The target was a response regulatory domain-containing protein.

Target sequence: MKHILIVDDDILMGKSLRRLLEHEGYRVSTAASGSEALAVLHETAADLVITDIFMPGQDGIGAIMDICRDFPKMKIIAMSGGGRLKNIDYLELARNVGAHRTFQKPFTNKELLASIQELLR

Starting minibinder sequence: MPKPKISREKLKKLFNELKKEFPELDPDLGEEEMLKEIKKNAENPKEAEQLFAIFRVKKRFRRELEEEEQ

Folding the sequences together gives this model.
Amino acid sequence: MKHILIVDDDILMGKSLRRLLEHEGYRVSTAASGSEALAVLHETAADLVITDIFMPGQDGIGAIMDICRDFPKMKIIAMSGGGRLKNIDYLELARNVGAHRTFQKPFTNKELLASIQELLR
Amino acid sequence: MPKPKISREKLKKLFNELKKEFPELDPDLGEEEMLKEIKKNAENPKEAEQLFAIFRVKKRFRRELEEEEQ
């Protein structure tokens, strides 16, 4: 059974994603912050991390960098409700620092599940 | 396959792009001071949040580049 860590400070969003992924047969853990995510990863092996990069009071890009440093083989999907600010694309930053896939909110469950299946194949 | 680590050349390029696009976001300021400046000048709370996120990225990238110099 593949194990997915969801990192999102939005409790309702996290529960919705958890329910979706558990219904698809994944084991799911959750974290509300990048530091909590690292703590979970040090306690428990995960096969993939799905993280929001716009969590209030947190450095989402830095969290990706920390996860890649400590877990260099980790598969990472980054999500954002924010987009481009001036000429800076936040999802492109996420890809450049280690995210394997990126999603601009809103996205479909089908798109997300397909990316998970591809990364975990 | 794990994604390759970001090269120091690419990190420097990204940092320079952030400096060019957001010269007002001074990575040497403390977070409280920078947040006050951002809230004063931002058009709305969402823009302030985005600018603060970029400030933290600039600060992180600068720290990473300084560590390499040693």
């Amino acid at each position: 059974m593949k194990h997915i860590l969801i990192v999102d400070d939005d409790i309702l969003m996290g529960k919705s994603l958890r329910r979706l992924l558990e219904h698809e047969g994944y084991r799911v853990s959750t974290a509300a912050s990048g530091s909590e995510a690292l703590a979970v990863l040090h306690e428990t092996a995960a096969d993939l991390v799905i993280t929001d990069i716009f969590m209030p009071g947190q450095d989402g890009i830095g969290a990706i960098m920390d996860i890649c440093r400590d877990f260099p083989k980790m598969k990472i999907i980054a999500m954002s409700g924010g987009g481009r600010l001036k000429n800076i694309d936040y999802l492109e930053l996420a890809r450049n620092v280690g995210a394997h896939r990126t999603f601009q909110k809103p996205f479909t469950n089908k798109e997300l599940l397909a990316s998970i299946q591809e990364l975990l194949r | 396959m794990p994604k390759p680590k970001i090269s120091r050349e690419k990190l420097k390029k990204l940092f320079n792009e952030l400096k060019k696009e957001f010269p007002e976001l001074d990575p040497d300021l403390g977070e409280e001071e920078m947040l006050k400046e951002i809230k004063k000048n931002a058009e709305n709370p969402k823009e302030a949040e985005q600018l603060f996120a970029i400030f933290r990225v600039k600060k992180r990238f600068r720290r990473e580049l300084e560590e390499e110099e040693q």

All structures and effects on binding described here were predicted computationally, and none was measured.

## Mutant 1: E21R

The edit E21R replaced Glu21 in the binder's first helix, which hydrogen-bonded to target Lys86 and Asn87 and lay against Ile88. Predicted binding worsened sharply, and the starting design remained the current lead. No reliable complex emerged, but placing a positive charge near target Lys86 may have been unfavorable.

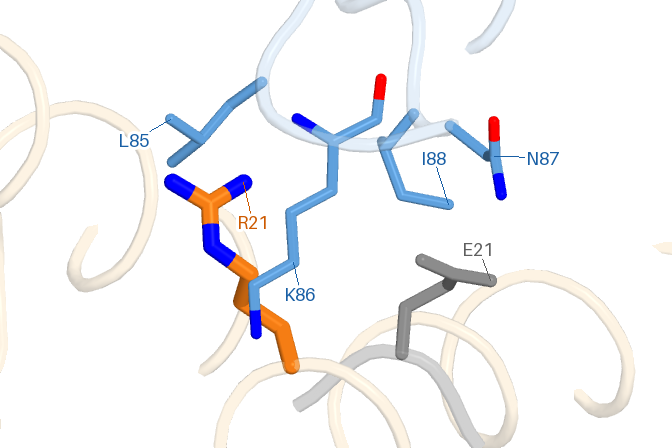
E21R overlaid on the earlier pose, with the old side chain gray, the new one orange and target Leu85 to Ile88 blue. Throughout, dashed lines are the polar contacts of just the one model drawn; the text follows the consensus of the predictions, so the two can differ.

## Mutant 2: P2M, K3S, R56Y, R60M

P2M and K3S altered the binder's N-terminal loop, where Pro2 touched target Lys73 and Lys3 had no stable partner. R56Y and R60M altered its third helix, where Arg56 grazed target Gly57 to Asp59, and Arg60 contacted target Gly62 and Met65 and formed a salt bridge with Asp66. The mutant showed a large loss of predicted affinity and was discarded. It could not be placed with confidence; removing the salt bridge was one possible cause among several.

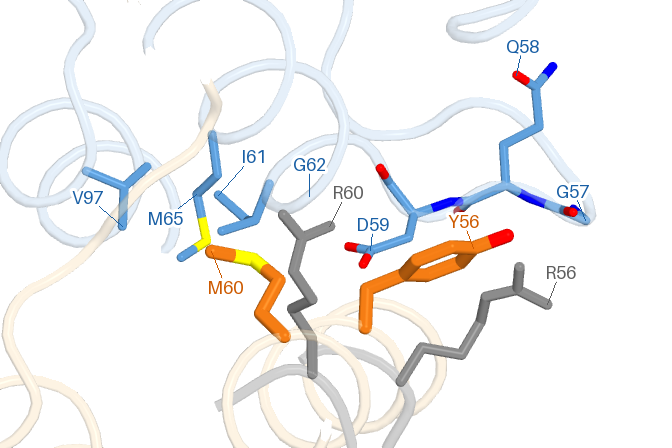
R60M and R56Y overlaid on the earlier pose near target Gly57 to Asp59, Gly62 and Met65.

## Mutant 3: K3N

K3N changed only the binder's unpartnered Lys3. The modelled association was about as strong as in the current lead, and the edit was not adopted. Asn3 made a backbone hydrogen bond with target Pro72 and also bonded to His100. Such bonds may do little more than replace bonds to water.

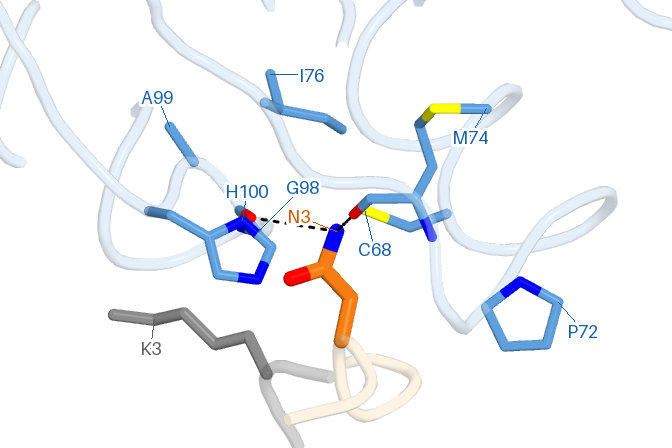
K3N beside target Pro72 and His100.

## Mutant 4: A53F

A53F enlarged Ala53 in the binder's third helix, which rested against target Phe54 and Tyr90. The edit was predicted to strengthen binding, and this mutant became the current lead. Phe53 kept those partners and also reached target Ile53 and Ile61, probably filling a hydrophobic space that a methyl group could not. Elsewhere, binder Gln50 gained contacts with target Leu85 and Tyr90, while binder Leu14 lost target Leu93.

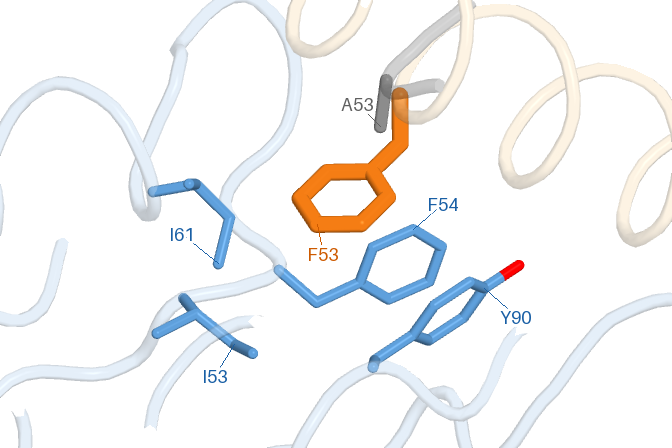
A53F among target Ile53, Phe54, Ile61 and Tyr90.

## Mutant 5: I6R, F22W, F53I, E64H

F53I replaced the binder's new aromatic ring, together with I6R, F22W and E64H. In the binder's loops, Ile6 had touched target Val97, and Phe22 target Leu85, Lys86 and Ile88; in its third helix, Glu64 had met target Met65 and paired with Arg69. Computed binding worsened greatly, and the edits were dropped. No dependable pose was available to assign the cause, although arginine would be a poor match for the nonpolar target Val97.

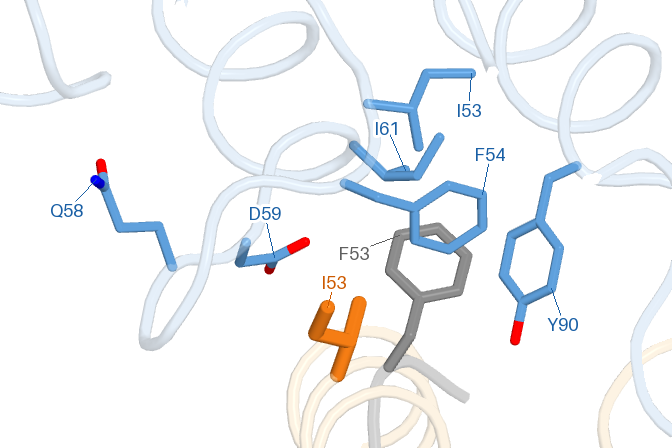
F53I with target Ile53, Phe54, Ile61 and Tyr90.

## Mutant 6: L18Q, F22L, L51R, V57R

L18Q, F22L and L51R changed binder residues that covered the target loop from Leu85 to Ile88, while V57R replaced a third-helix valine touching target Ile61. Predicted affinity fell steeply, and the current lead was kept. No convincing complex formed. Polar and charged groups probably suited these hydrophobic contacts poorly, but no edit was isolated.

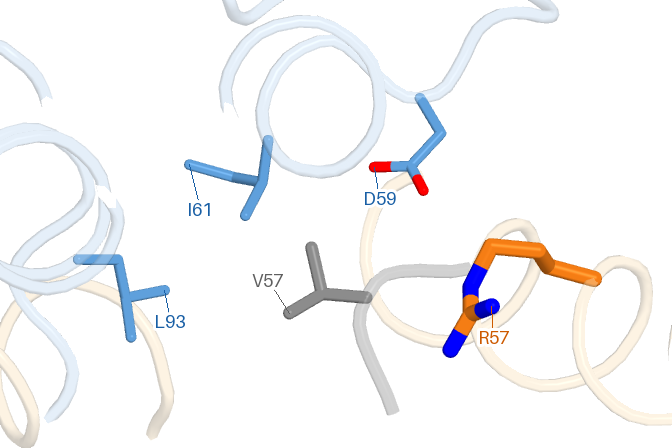
V57R overlaid on the earlier pose near target Asp59, Ile61 and Leu93.

## Mutant 7: L18A

L18A shortened Leu18 in the binder's first helix, which leaned on target Ile88. The modelled interaction was much weaker than in the current lead, and the edit was rejected. Ala18 scarcely reached target Ile88, binder Phe22 lost that contact too, and binder Glu21 and Gln50 lost hydrogen bonds. Despite small packing gains elsewhere, the leucine appeared necessary to support the residues around the target loop.

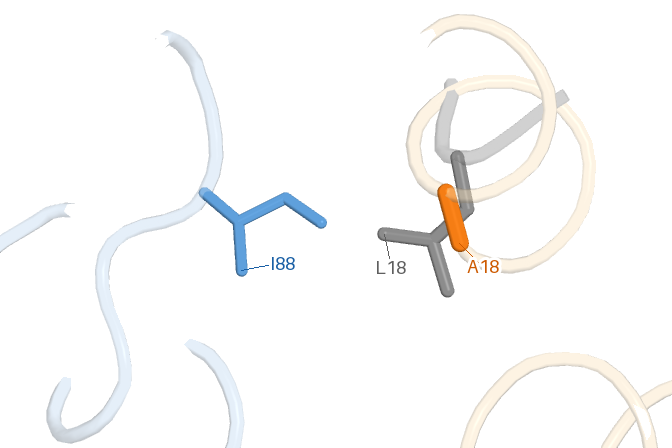
L18A opposite target Ile88.

## Mutant 8: K3N, I6V, L29M, K46F

K3N and I6V changed binder Lys3, by now against target Gly98 and His100, and binder Ile6, against target Val97. L29M, in a loop, and K46F, in the third helix, replaced residues without lasting target contacts. The combination was predicted to strengthen binding and became the current lead. Binder Phe46 settled against target Phe54, whereas binder Asn3 and Val6 only brushed the target and Met29 stayed clear. The aromatic contact was a plausible contributor, but it was not tested alone.

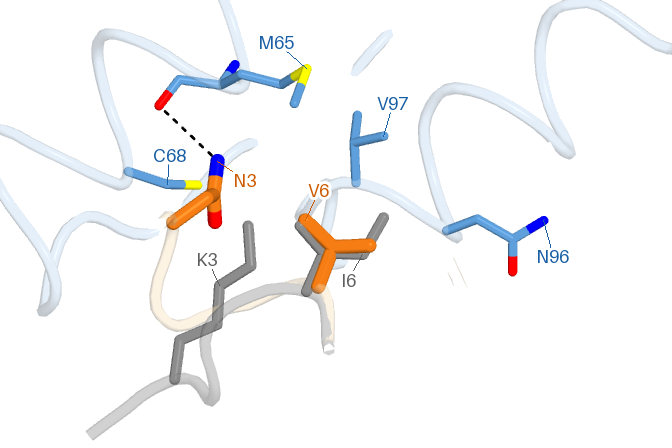
K3N and I6V near target Met65, Cys68, Asn96 and Val97, with the old binder overlaid on the new pose.

## Mutant 9: E21I

E21I put a nonpolar side chain where binder Glu21 hydrogen-bonded to target Lys86 and Asn87. Expected binding worsened markedly, and the edit was set aside. Ile21 touched target Lys86 and Ile88 but made neither bond, and binder Phe22 and Gln50 also lost contacts. Together with E21R, this suggested that the site favored glutamate's particular shape and hydrogen bonding.

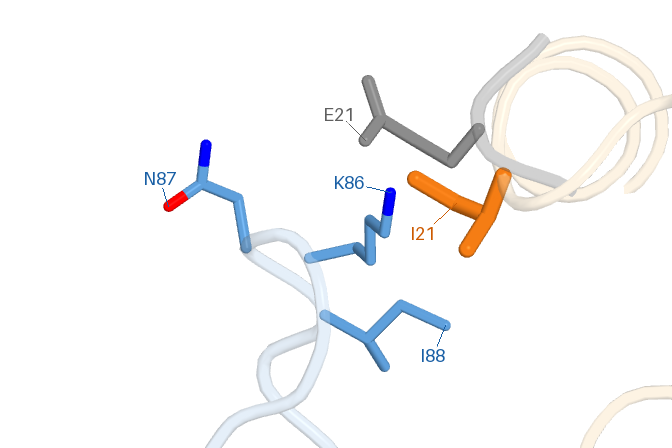
E21I beside target Lys86, Asn87 and Ile88.

## Mutant 10: F53S

F53S removed the binder ring that contacted target Phe54, Ile61 and Tyr90. The result was a loss of predicted affinity, so the current lead stood. Ser53 hydrogen-bonded to target Tyr90 but no longer reached Ile61, and binder Gln50 lost its bonds to target Arg84 and Tyr90. A small polar group apparently could not compensate for the lost hydrophobic burial.

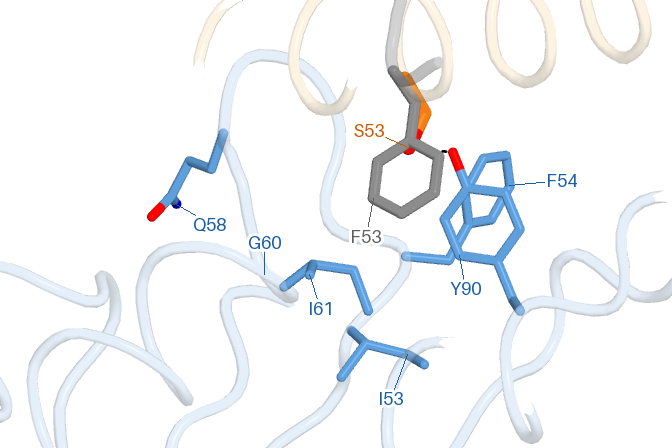
F53S with target Phe54, Ile61 and Tyr90.

## Mutant 11: F53W

F53W enlarged the same binder ring, which sat among target Phe54, Ile61 and Tyr90. The computed interaction was about as strong as in the current lead, and phenylalanine was retained. Trp53 additionally reached target Leu93 and Ile53, bonding to the latter's backbone, and binder Arg60 gained a salt bridge with target Asp59. Binder Gln50, however, lost its bond to target Tyr90, which may have offset these gains.

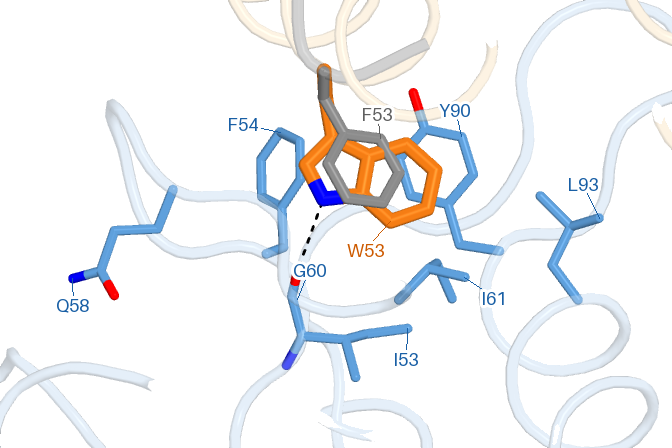
F53W among target Ile53, Phe54, Ile61, Tyr90 and Leu93.

## Mutant 12: L11Y

L11Y replaced Leu11 in the binder's first helix, which only skimmed target Met65. The edit was predicted to weaken binding and was not kept. Tyr11 made fuller contact with target Met65, but binder Gln50 lost its hold on target Arg84 and Leu85, the latter now met by binder Ile54. The bulkier ring may have shifted the binder's helices.

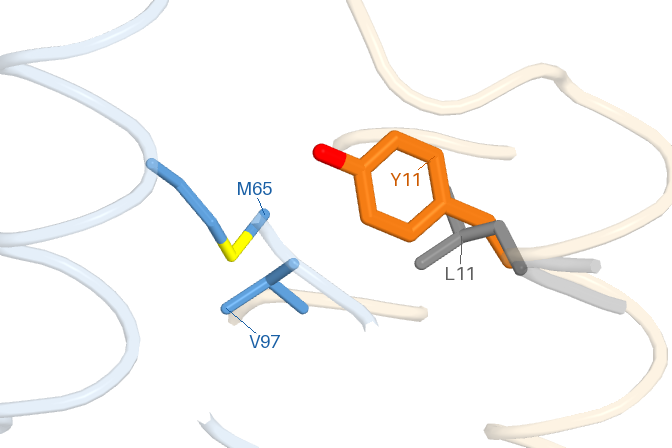
L11Y near target Met65 and Val97.

## Mutant 13: F22I, Q50Y, R56Y, R60P

F22I changed the binder's contact with target Leu85, Lys86 and Ile88, while Q50Y, R56Y and R60P changed its third helix. There, Gln50 had bonded to target Arg84 and Tyr90, Arg56 to target Gly57, and Arg60 to target Gly62 and Asp66. Predicted binding worsened severely, and the mutant was discarded. Its placement was uncertain. Proline could have disrupted the helix, although any of the edits might have contributed.

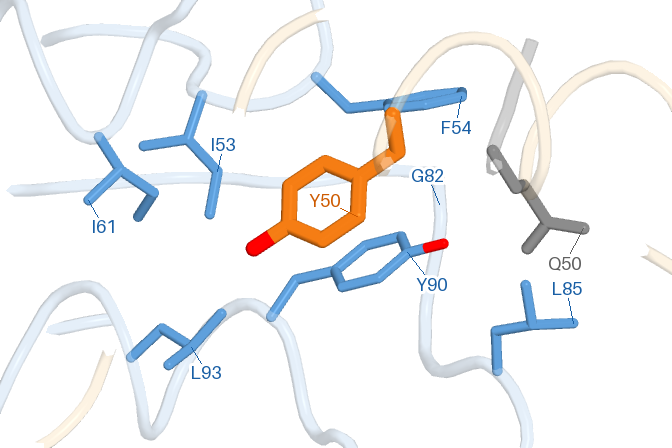
Q50Y overlaid on the earlier pose near target Phe54, Leu85 and Tyr90.

## Mutant 14: R60Q

R60Q neutralized binder Arg60, which bonded to the backbone of target Gly62, lay against Met65 and paired with Asp66, close to the like-charged Arg69. This mutant lost predicted affinity and was rejected. Gln60 merely touched target Gly62, suggesting that the arginine's favorable contacts had outweighed any repulsion.

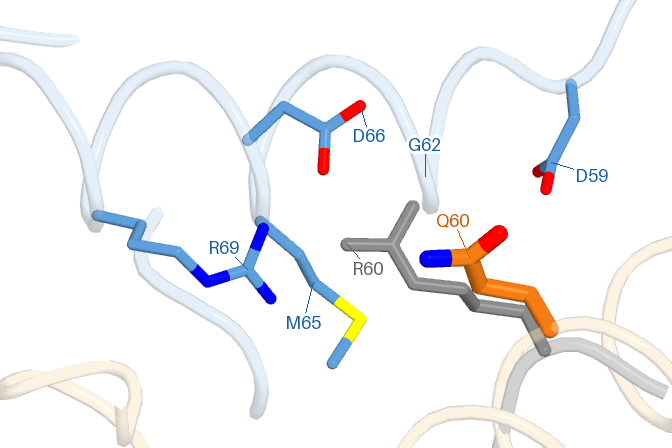
R60Q facing target Gly62, Met65, Asp66 and Arg69.

## Mutant 15: M1S

M1S replaced the binder's first residue, which had no persistent target contact. The modelled association was stronger than in the current lead, which this mutant then replaced. Ser1 hydrogen-bonded through its backbone to target Arg69. The smaller residue may have helped indirectly, by letting the terminus approach the target.

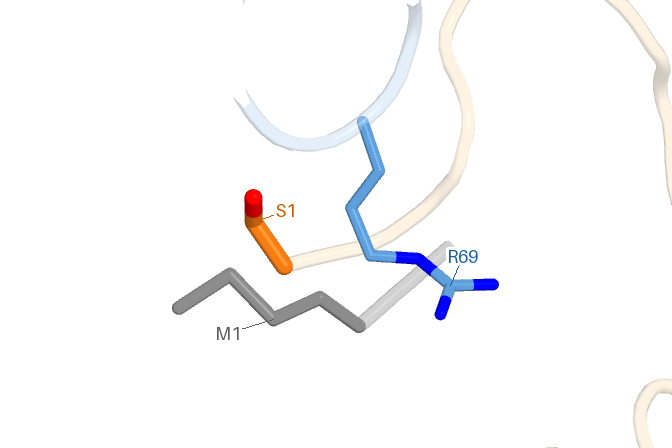
M1S beside target Arg69.

## Mutant 16: F22L, E49D, Q50R, R56H

F22L altered the binder ring against target Leu85, Lys86 and Ile88, alongside E49D, Q50R and R56H in the third helix. Binder Glu49 had grazed target Phe54 and Pro56, binder Gln50 had bonded to target Gly82, Arg84 and Tyr90, and binder Arg56 had touched target Gln58 and Asp59. The set was predicted to weaken binding and was dropped. Arg50 kept the packing but not the hydrogen bonds, Leu22 missed target Leu85, and Asp49 and His56 made little or no contact. Binder Phe46 also left target Phe54. These losses probably outweighed gains such as a salt bridge between binder Glu24 and target Lys86.

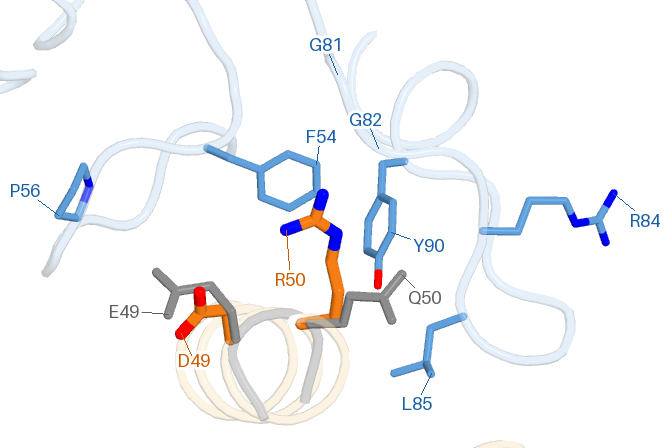
Q50R and E49D near target Phe54, Gly82, Arg84 and Tyr90.

## Mutant 17: V6S

V6S replaced binder Val6, which lightly touched target Met65, Asn96 and Val97. Computed binding worsened, and valine was retained. Ser6 had no stable partner, and binder Ser1, Asn3 and Pro4 lost their contacts with target Arg69, Met65 and Pro72, respectively. Valine may therefore have helped position the whole N-terminal loop.

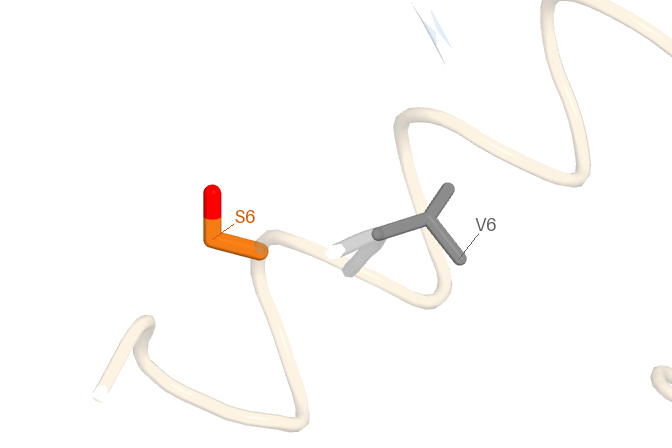
V6S, with the old binder overlaid on the new pose.

## The final design and the target's preferences

The best design was mutant 15, which carried M1S, K3N, I6V, L29M, K46F and A53F. Its interface was modelled with confidence, and its predicted binding far exceeded that of the starting design.

Final sequence: SPNPKVSREKLKKLFNELKKEFPELDPDMGEEEMLKEIKKNAENPFEAEQLFFIFRVKKRFRRELEEEEQ

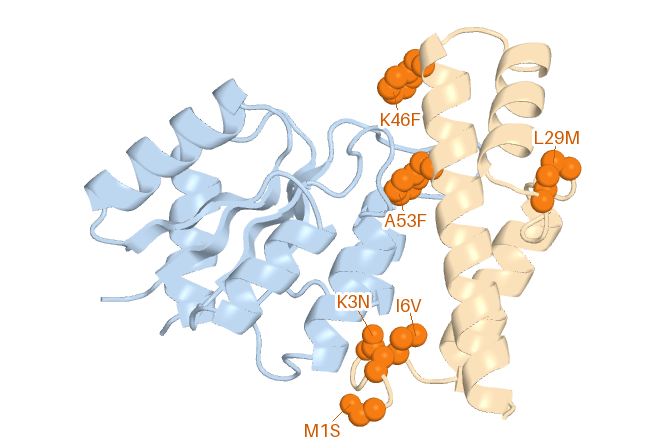
The final complex, with the target pale blue, the binder pale orange and side chains that differ from the start as orange spheres.

The predictions favored a hydrophobic face on the binder's third helix, centered on an aromatic residue at position 53 against target Phe54, Ile61 and Tyr90. Phenylalanine sufficed, and tryptophan offered no advantage. Binder Phe46, Leu51, Ile54, Val57 and Phe61 extended this face, although none was tested alone, while binder Leu18 and Phe22 covered the target loop around Ile88.

Around this core, the predictions favored glutamate at binder position 21 for target Lys86 and Asn87, and arginine at 60 for target Gly62 and Asp66. Less direct evidence supported glutamine at 50, whose hydrogen bonds were lost in several mutants with weaker predicted binding. At the N-terminus, serine was preferred to methionine at position 1, and valine to serine at 6. The predictions argued against trimming the hydrophobic residues at 18 and 53, replacing Glu21 or Arg60, enlarging Leu11 to tyrosine and, more tentatively, placing charges in the hydrophobic face or proline in the third helix.